Student: The target is the anti-sigma factor antagonist from Clostridiaceae: MIIETYIQEHIKIVKISGEVNFENYREFGEGLMRSIKGSHNILLDLEGLTYLNSMGLSCIVKAYAFVKKDKRDFKLCALKEPIKKLFTITKLDKMIALYETLEDARSAYKK

The starting nanobody, numbered sequentially along its chain, is: QVQLQESGGGLVQAGGSLRLSCAASGSFSSYLSVGWYRQAPGKEREQVAGIIAEVLTFYADSVKGRFTISRDNDTVYLQMNSLKPEDTAVYYCAAIPMRISVGNVGRRYWGQGTQVTVSS

In silico complex, binder last:
């Protein structure tokens, strides 16, 4: 899996591609935590994320909790349906802002 | 395989308190999600409280400020204060394991439930 970051309009976009599985979830968690450091509001772009298990989901939840404790916003976009189900079953879709597209999430930050 | 066992239910006067306990096979640190649901007669089962990824707590609006979820290693608790007759329900412990399984979606496991009755 690959994590790429860039800043656009004061938002740090963290793009995740590939699979998060038993073999790499620790590396994913460490990379994600490094990516969200700083002072920017965070937007996770999950369009390239093709597989996520419960350990990977836990990494995302921990990143969310860190950013929220730091009084910054944390939004997600472009979840594929199987991955969106993980958020629904845990009710994380009620706690973390999820958007269908990158543009939708960026528009929400401008409001 | 996950097995959950609730205890601590009973009859209590309105305004009183109860503490529910949920024991699980294995440590709750092995679970993505653990928490409490309730189901009143003729109603759908609803989540009242939960702990997600060890770091996030959830409370239904109807119980905020009155109920507190907590855990130690192998046990999850629900402290229920200022109980109202409308809190009368069967309370279930539930958990989603943190493990690799076939597919993206983990399975939620349920206890058998414990009755809580709040008299007016």
């Amino acid at each position: 899996m690959i994590i790429e970051t860039y800043i656009q309009e004061h938002i740090k976009i963290v793009k995740i591609s590939g699979e998060v599985n038993f073999e790499n979830y620790r590396e994913f968690g460490e990379g994600l935590m490094r990516s969200i450091k700083g002072s920017h509001n965070i937007l996770l772009d999950l369009e390239g994320l093709t597989y996520l298990n419960s350990m990977g989901l836990s990494c995302i939840v921990k990143a969310y909790a860190f950013v929220k404790k730091d009084k910054r916003d944390f939004k997600l976009c472009a979840l594929k349906e199987p991955i969106k189900k993980l958020f629904t079953i845990t009710k994380l879709d009620k706690m973390i802002a999820l958007y269908e597209t990158l543009e939708d999430a960026r528009s929400a930050y401008k409001k | 395989q996950v097995q959950l066992q609730e205890s601590g239910g009973g009859l209590v006067q309105a305004g009183g308190s109860l503490r529910l306990s949920c024991a699980a096979s294995g440590s709750f640190s092995s679970y993505l999600s653990v928490g409490w649901y309730r189901q009143a007669p003729g109603k759908e089962r609803e989540q009242v409280a939960g702990i997600i990824a060890e770091v996030l707590t959830f409370y239904a609006d109807s119980v905020k400020g009155r109920f507190t979820i907590s855990r130690d290693n192998d046990t999850v608790y629900l402290q229920m204060n200022s109980l109202k007759p409308e809190d009368t329900a069967v309370y279930y412990c539930a958990a989603i394991p943190m493990r690799i399984s076939v597919g993206n979606v983990g399975r939620r496991y349920w206890g058998q439930g414990t009755q809580v009755t709040v008299s007016s």

Tutor: All structures and outcomes here come from computational prediction, not from measurement.

Student: What does R108->F do in the nanobody's CDR3, where the arginine hydrogen-bonds to the backbone of target I89?

Tutor: The prediction is essentially unchanged, so the starting design remains the baseline. Phenylalanine cannot form that bond and only grazes I89. New contacts from binder I100 and S101 may compensate.

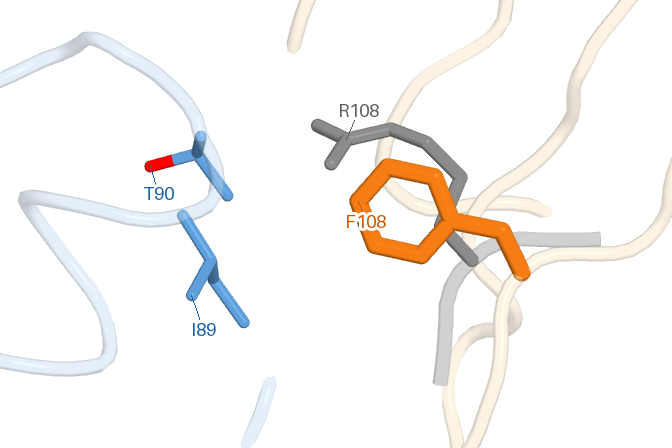
R108->F is shown near target I89 and T90, with the old side chain gray, the new one orange and target residues blue. Throughout, dashed lines are the polar contacts of just the one model drawn; some don't hold up in repeat predictions, and the text doesn't count them.

Student: In CDR2, L56 rests against target V61, Y64 and M95. How does L56->W fare?

Tutor: It comes out far behind in the prediction. No reliable bound arrangement emerges, so its contacts are unknown. Tryptophan may simply be too bulky for the space leucine occupies.

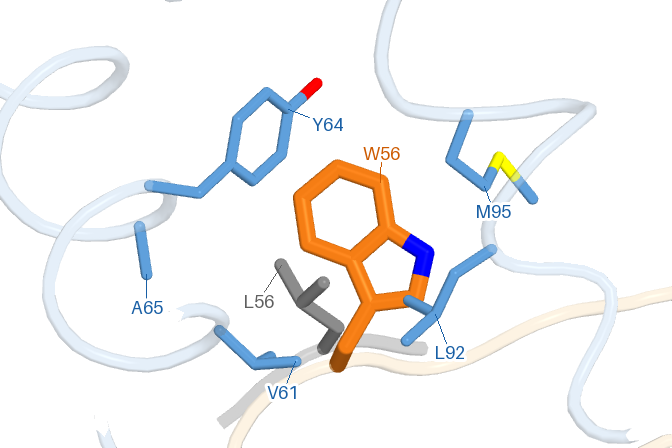
L56->W is shown with target V61, Y64, A65, L92 and M95.

Student: What about L32->F in CDR1? The leucine touches target S54, L57, S58 and T90.

Tutor: That is a predicted gain, and it becomes the baseline. Phenylalanine gives up S54 but reaches L92, and binder I96, I100 and S101 add contacts. The larger ring probably fills the nonpolar surface between target L57 and L92 more fully.

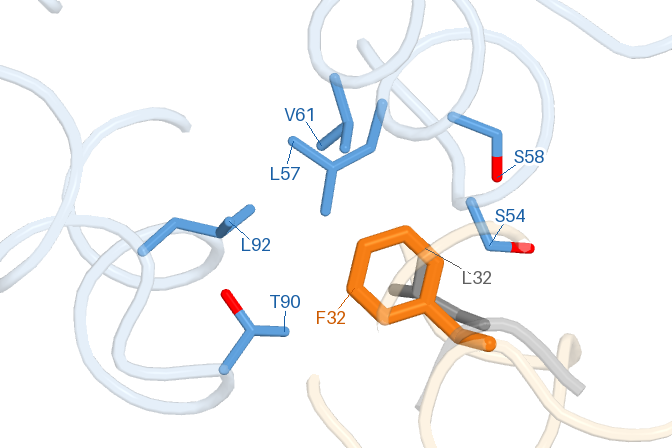
L32->F is shown with target S54, L57, S58, V61, T90 and L92.

Student: I100 in CDR3 now lies against target S54, with a hydrogen bond between their backbones. What happens with I100->F?

Tutor: The mutation is predicted to improve binding and joins F32 in the baseline. The backbone bond survives, while the ring extends to target L57, L86 and T90. It likely buries more of the same hydrophobic patch that F32 borders.

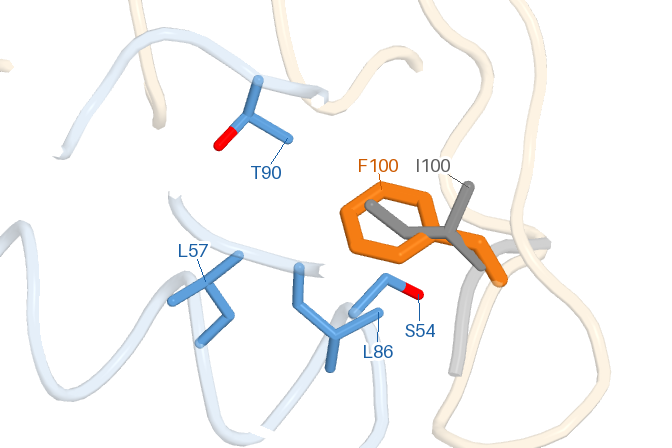
I100->F is shown with target S54, L57, L86 and T90.

Student: The next candidate is F32->L/G106->D. F32 meets target L57, S58, T90 and L92, while G106 in CDR3 has no stable contact.

Tutor: The pair gives a large predicted loss. Leucine keeps only L57 and T90, binder F100 loses those same residues, and D106 finds no steady partner. The two rings may support each other, but the aspartate could also disturb the loop, so neither mutation can take all the blame.

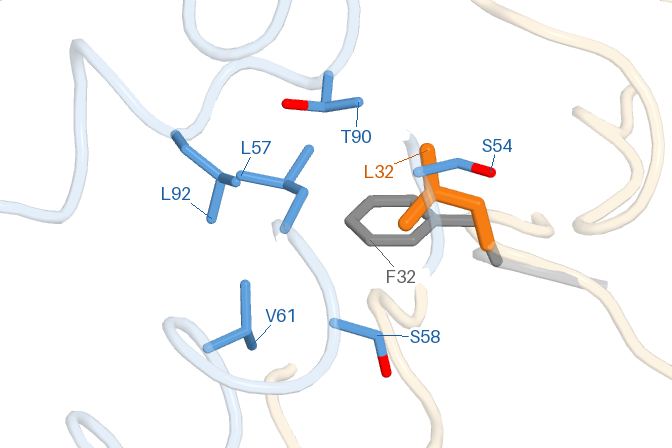
F32->L is shown with target S54, L57, S58, V61, T90 and L92.

Student: M98 in CDR3 touches target S54 and M55, and its backbone hydrogen-bonds to S54. How does M98->L compare?

Tutor: It is computed to be strongly unfavorable. The backbone bond remains, but the packing against both residues disappears. A branched leucine may be unable to lie where the slender, flexible methionine does.

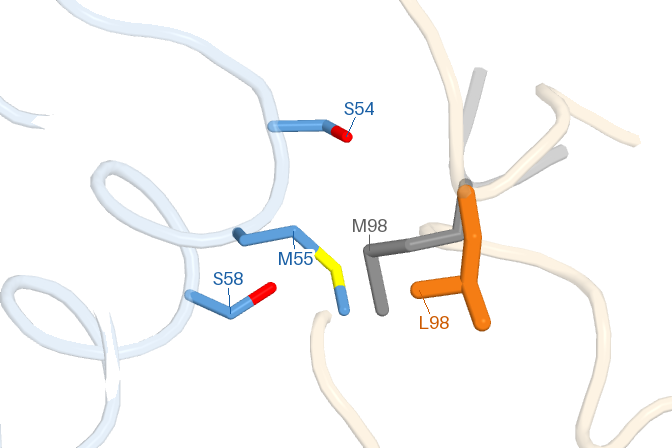
M98->L is shown with target S54, M55 and S58.

Student: And A53->Y, where the CDR2 alanine sits against target S58 and V61?

Tutor: This candidate comes out behind in the prediction. Tyrosine retains S58 but not V61, and binder V55 loses target K62. That suggests a close approach to the helix, with little room for a ring.

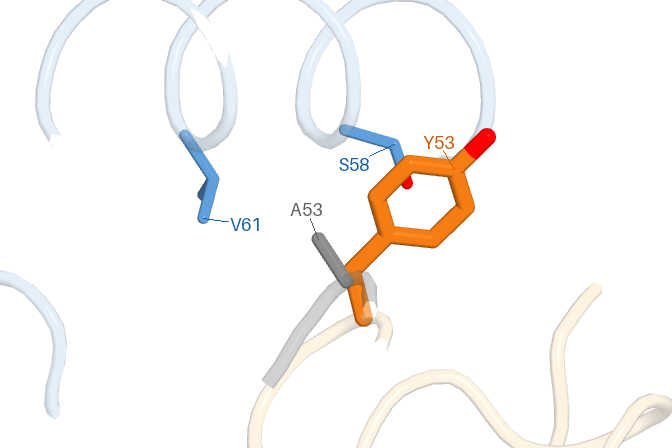
A53->Y is shown with target S58 and V61.

Student: What does M98->P do to methionine's packing against target S54 and M55, and to its backbone bond?

Tutor: It is predicted to impair binding, though less severely than leucine. Proline only brushes S54, and the bond is gone. Its short ring and constrained backbone probably suit this spot poorly, but the contacts don't explain why it costs less than leucine.

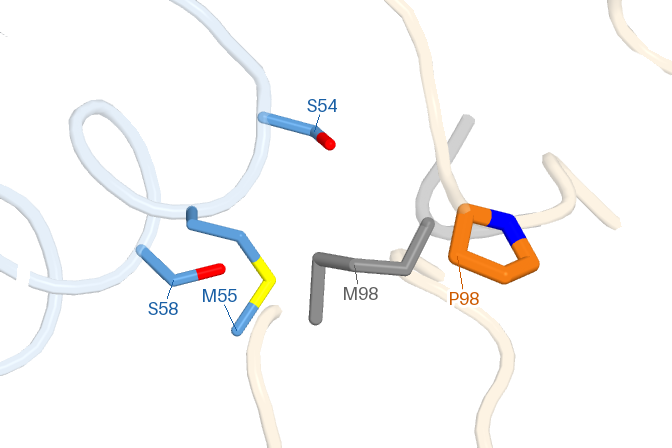
M98->P is shown with target S54, M55 and S58.

Student: S101 in CDR3 hydrogen-bonds to target Y51 and touches both Y51 and N53. What is the result of S101->F?

Tutor: A large predicted loss. Phenylalanine makes no lasting contact, and binder I96, M98 and F100 each lose some packing. Replacing a small polar group with a bulky ring seems to unsettle much of the loop.

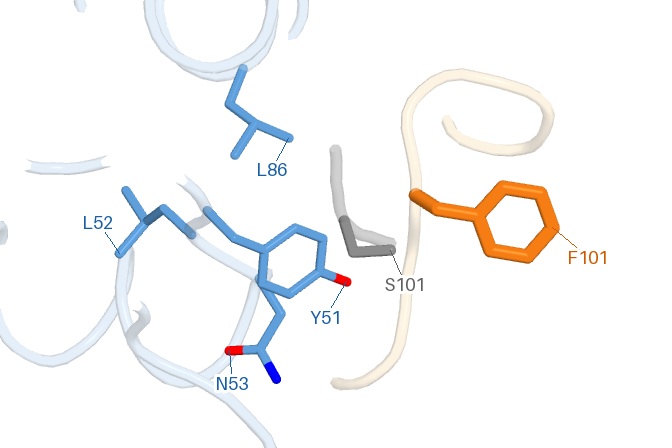
S101->F is shown with target Y51, L52, N53 and L86.

Student: How about S30->N/I52->Y? S30 in CDR1 has no steady contact, and I52 in CDR2 touches target V61 and L92.

Tutor: Together they come out ahead in the prediction, and both enter the baseline. Y52 lies against target L92 and M95, binder F32 picks up V61, and A53 gains K62. N30 has no steady contact either, so the tyrosine is the likelier contributor, although this candidate cannot separate them.

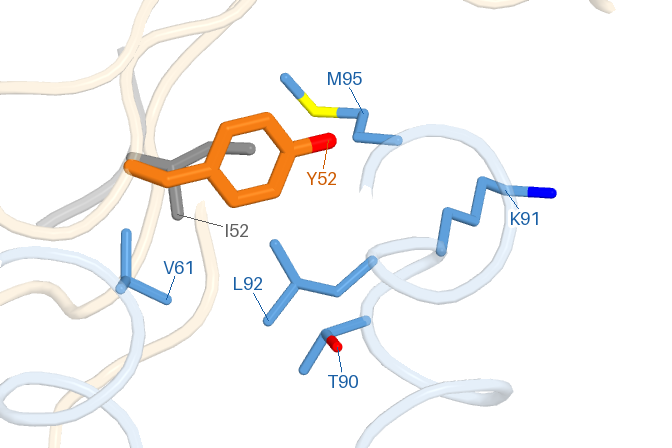
I52->Y is shown with target V61, T90, K91, L92 and M95.

Student: On this baseline, M98 still has its backbone bond and its contacts with target S54 and M55. What follows from M98->I?

Tutor: The candidate falls far behind in the prediction. Isoleucine keeps the bond and M55, but not the S54 packing. Binder R99 gains target F22, while S101 loses Y51 and N53, and V102 loses I83. Branching near the backbone may shift the loop.

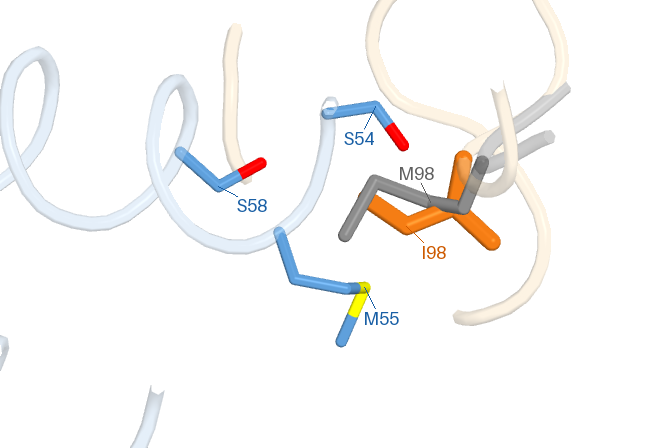
M98->I is shown with target S54, M55 and S58.

Student: Next is T57->K/V105->L. T57 in CDR2 only skims target M95, and V105 in CDR3 leans on K85.

Tutor: That combination is computed to be very unfavorable. K57 still only skims M95, and L105 touches I89 instead of K85. Binder F100 loses L57 and its backbone-to-backbone bond with S54. The longer leucine might displace CDR3, but the lysine's share is unknown.

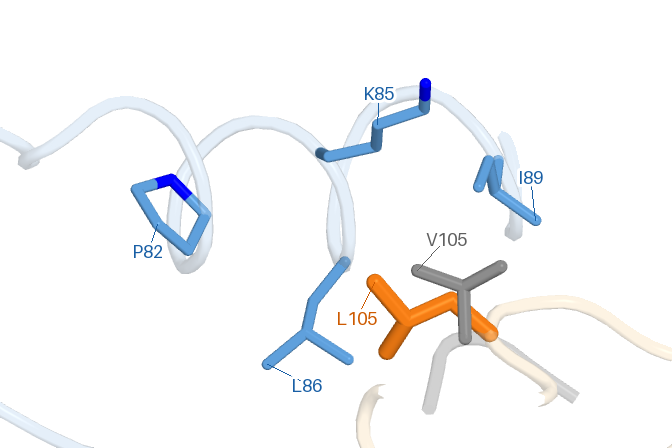
V105->L is shown with target P82, K85, L86 and I89.

Student: What does M98->L do with N30 and Y52 present, given methionine's contacts with target S54 and M55?

Tutor: Again the predicted loss is large. Leucine holds M55 and its backbone bond this time, yet binder F100 loses its bond to the S54 backbone and S101 loses Y51 and N53. Hydrophobicity alone appears insufficient at position 98.

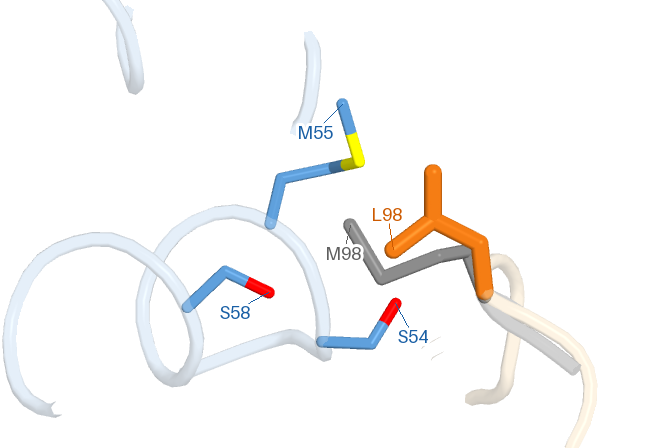
M98->L is shown with target S54, M55 and S58.

Student: Binder Y52 covers target L92 and M95. What happens with Y52->T?

Tutor: It is predicted to impair binding sharply. Threonine retains only M95. Binder A53 loses target S58, V61 and K62, while E54 takes up V61 and K62. The small side chain probably leaves a gap that lets CDR2 settle differently.

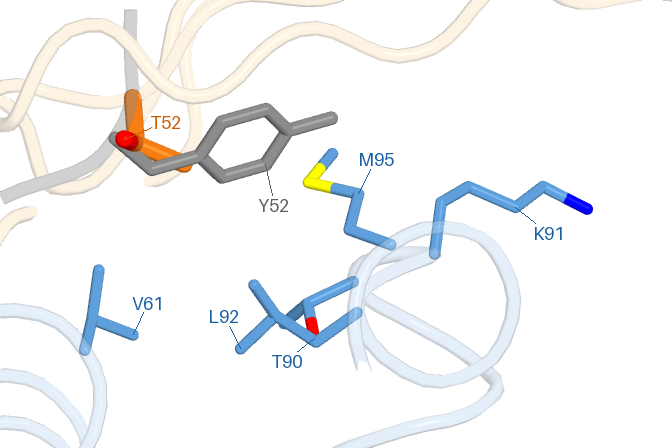
Y52->T is shown with target V61, T90, K91, L92 and M95.

Student: And M98->I/S101->D? M98 touches target S54 and M55, while S101 bonds to Y51 and touches N53.

Tutor: This pair lands far behind in the prediction. I98 keeps only its backbone bond, whereas D101 preserves the Y51 bond and lies against Y51 and N53. Isoleucine alone already gives a large loss, so aspartate fails to rescue it but is not shown to be harmful itself.

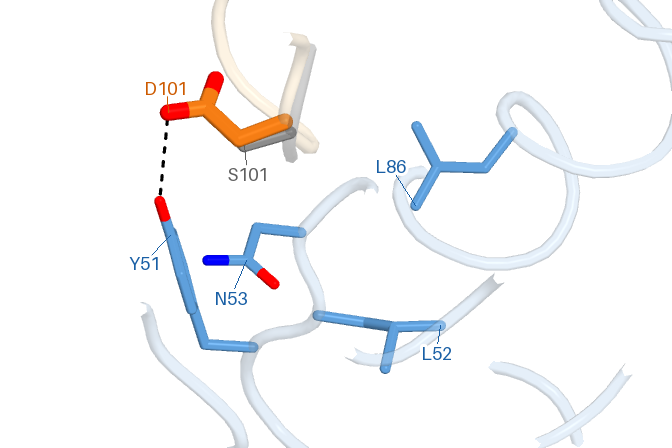
S101->D is shown with target Y51, L52, N53 and L86.

Student: What about M98->Q, which puts a polar chain where methionine meets target S54 and M55?

Tutor: The computed effect is strongly unfavorable. Glutamine keeps M55 and the backbone bond, and even adds a hydrogen bond to target S58. However, binder I96 loses T90, and F100 loses L57 and its bond to the S54 backbone. Taken together, the substitutions suggest that position 98 needs a chain that is long, unbranched and nonpolar.

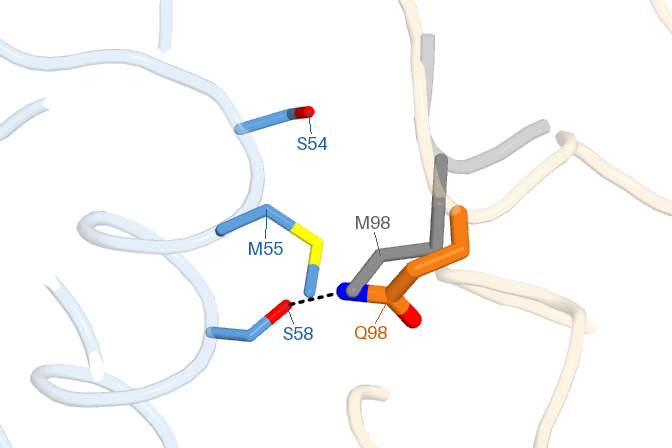
M98->Q is shown with target S54, M55 and S58.

Student: How does Y52->F fare, removing the hydroxyl from the ring that contacts target L92 and M95?

Tutor: The prediction stays about level, and the baseline keeps tyrosine. Phenylalanine makes the same contacts. Set beside the threonine result, this implies that the ring matters and the hydroxyl adds little.

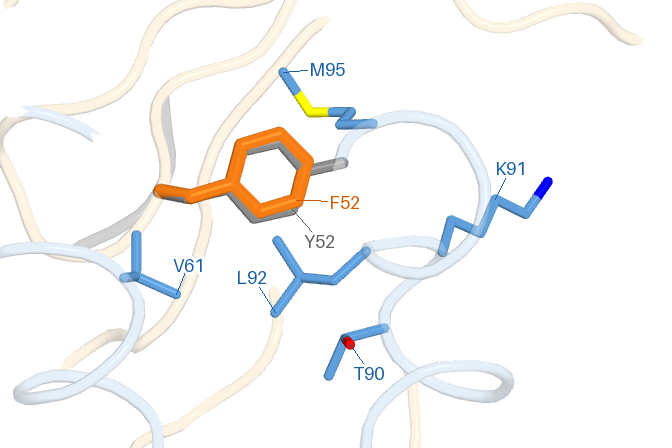
Y52->F is shown with target V61, T90, K91, L92 and M95.

Student: What about G103->A/R108->Q in CDR3? G103 has no stable contact on this baseline, and R108 bonds to the backbone of target I89.

Tutor: They bring a large predicted loss. Neither new residue engages the target steadily, and binder F32, I96 and F100 each lose an interaction. Since R108->F is neutral in the starting design, the missing arginine bond may not be the whole explanation. Alanine could also restrict a turn that needs glycine.

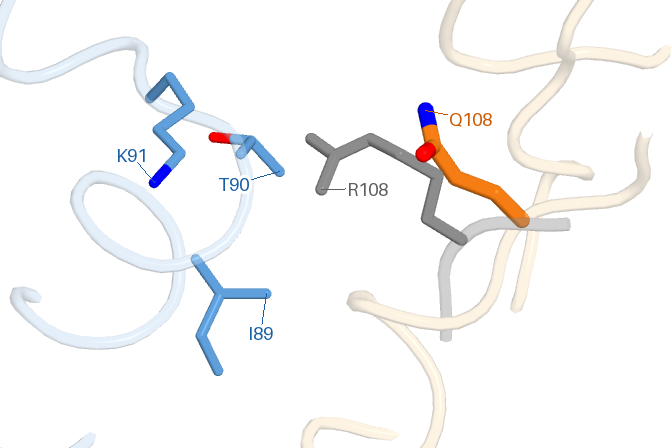
R108->Q is shown with target I89, T90 and K91.

Student: V102 in CDR3 nestles against target Y51, P82 and I83, and its backbone bonds to that of target L52. What does V102->I do?

Tutor: It is predicted to impair binding greatly. Isoleucine touches P82 and L86 but loses Y51, I83 and the L52 bond, and binder F100 loses its bond to the S54 backbone. Even one extra carbon seems to overfill this site.

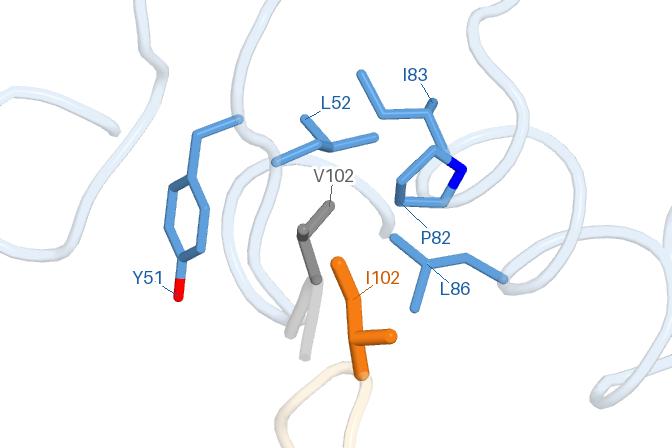
V102->I is shown with target Y51, L52, P82, I83 and L86.

Student: Which design is best overall?

Tutor: The baseline carrying S30->N/L32->F/I52->Y/I100->F comes out far ahead of the start in the prediction, with a confidently modelled interface. Its sequence is: QVQLQESGGGLVQAGGSLRLSCAASGSFSNYFSVGWYRQAPGKEREQVAGIYAEVLTFYADSVKGRFTISRDNDTVYLQMNSLKPEDTAVYYCAAIPMRFSVGNVGRRYWGQGTQVTVSS

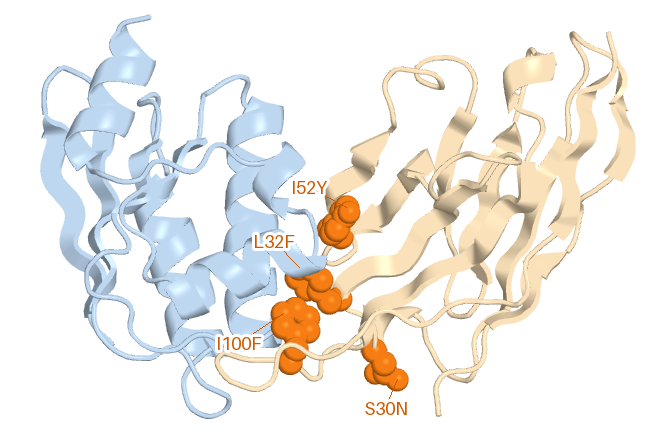
The final complex has the target in pale blue, the binder in pale orange and the side chains that differ from the start as orange spheres.

Student: What does this target want from a binder?

Tutor: The predictions favor aromatic rings at binder positions 32, 52 and 100, covering the largely hydrophobic surface of target L57, V61, L86, T90, L92 and M95. Tyrosine and phenylalanine serve about equally at 52. In CDR3, they favor methionine at 98 against target S54 and M55, a small polar residue at 101 beside Y51, and valine at 102, with the backbone bonds to target L52 and S54 intact. In CDR2, they favor a small residue at 53 and leucine at 56.

They disfavor large rings at 53, 56 and 101, threonine at 52, extra bulk at 102, and every tested replacement of M98. A new contact is unlikely to help if it costs the CDR3 loop its existing fit.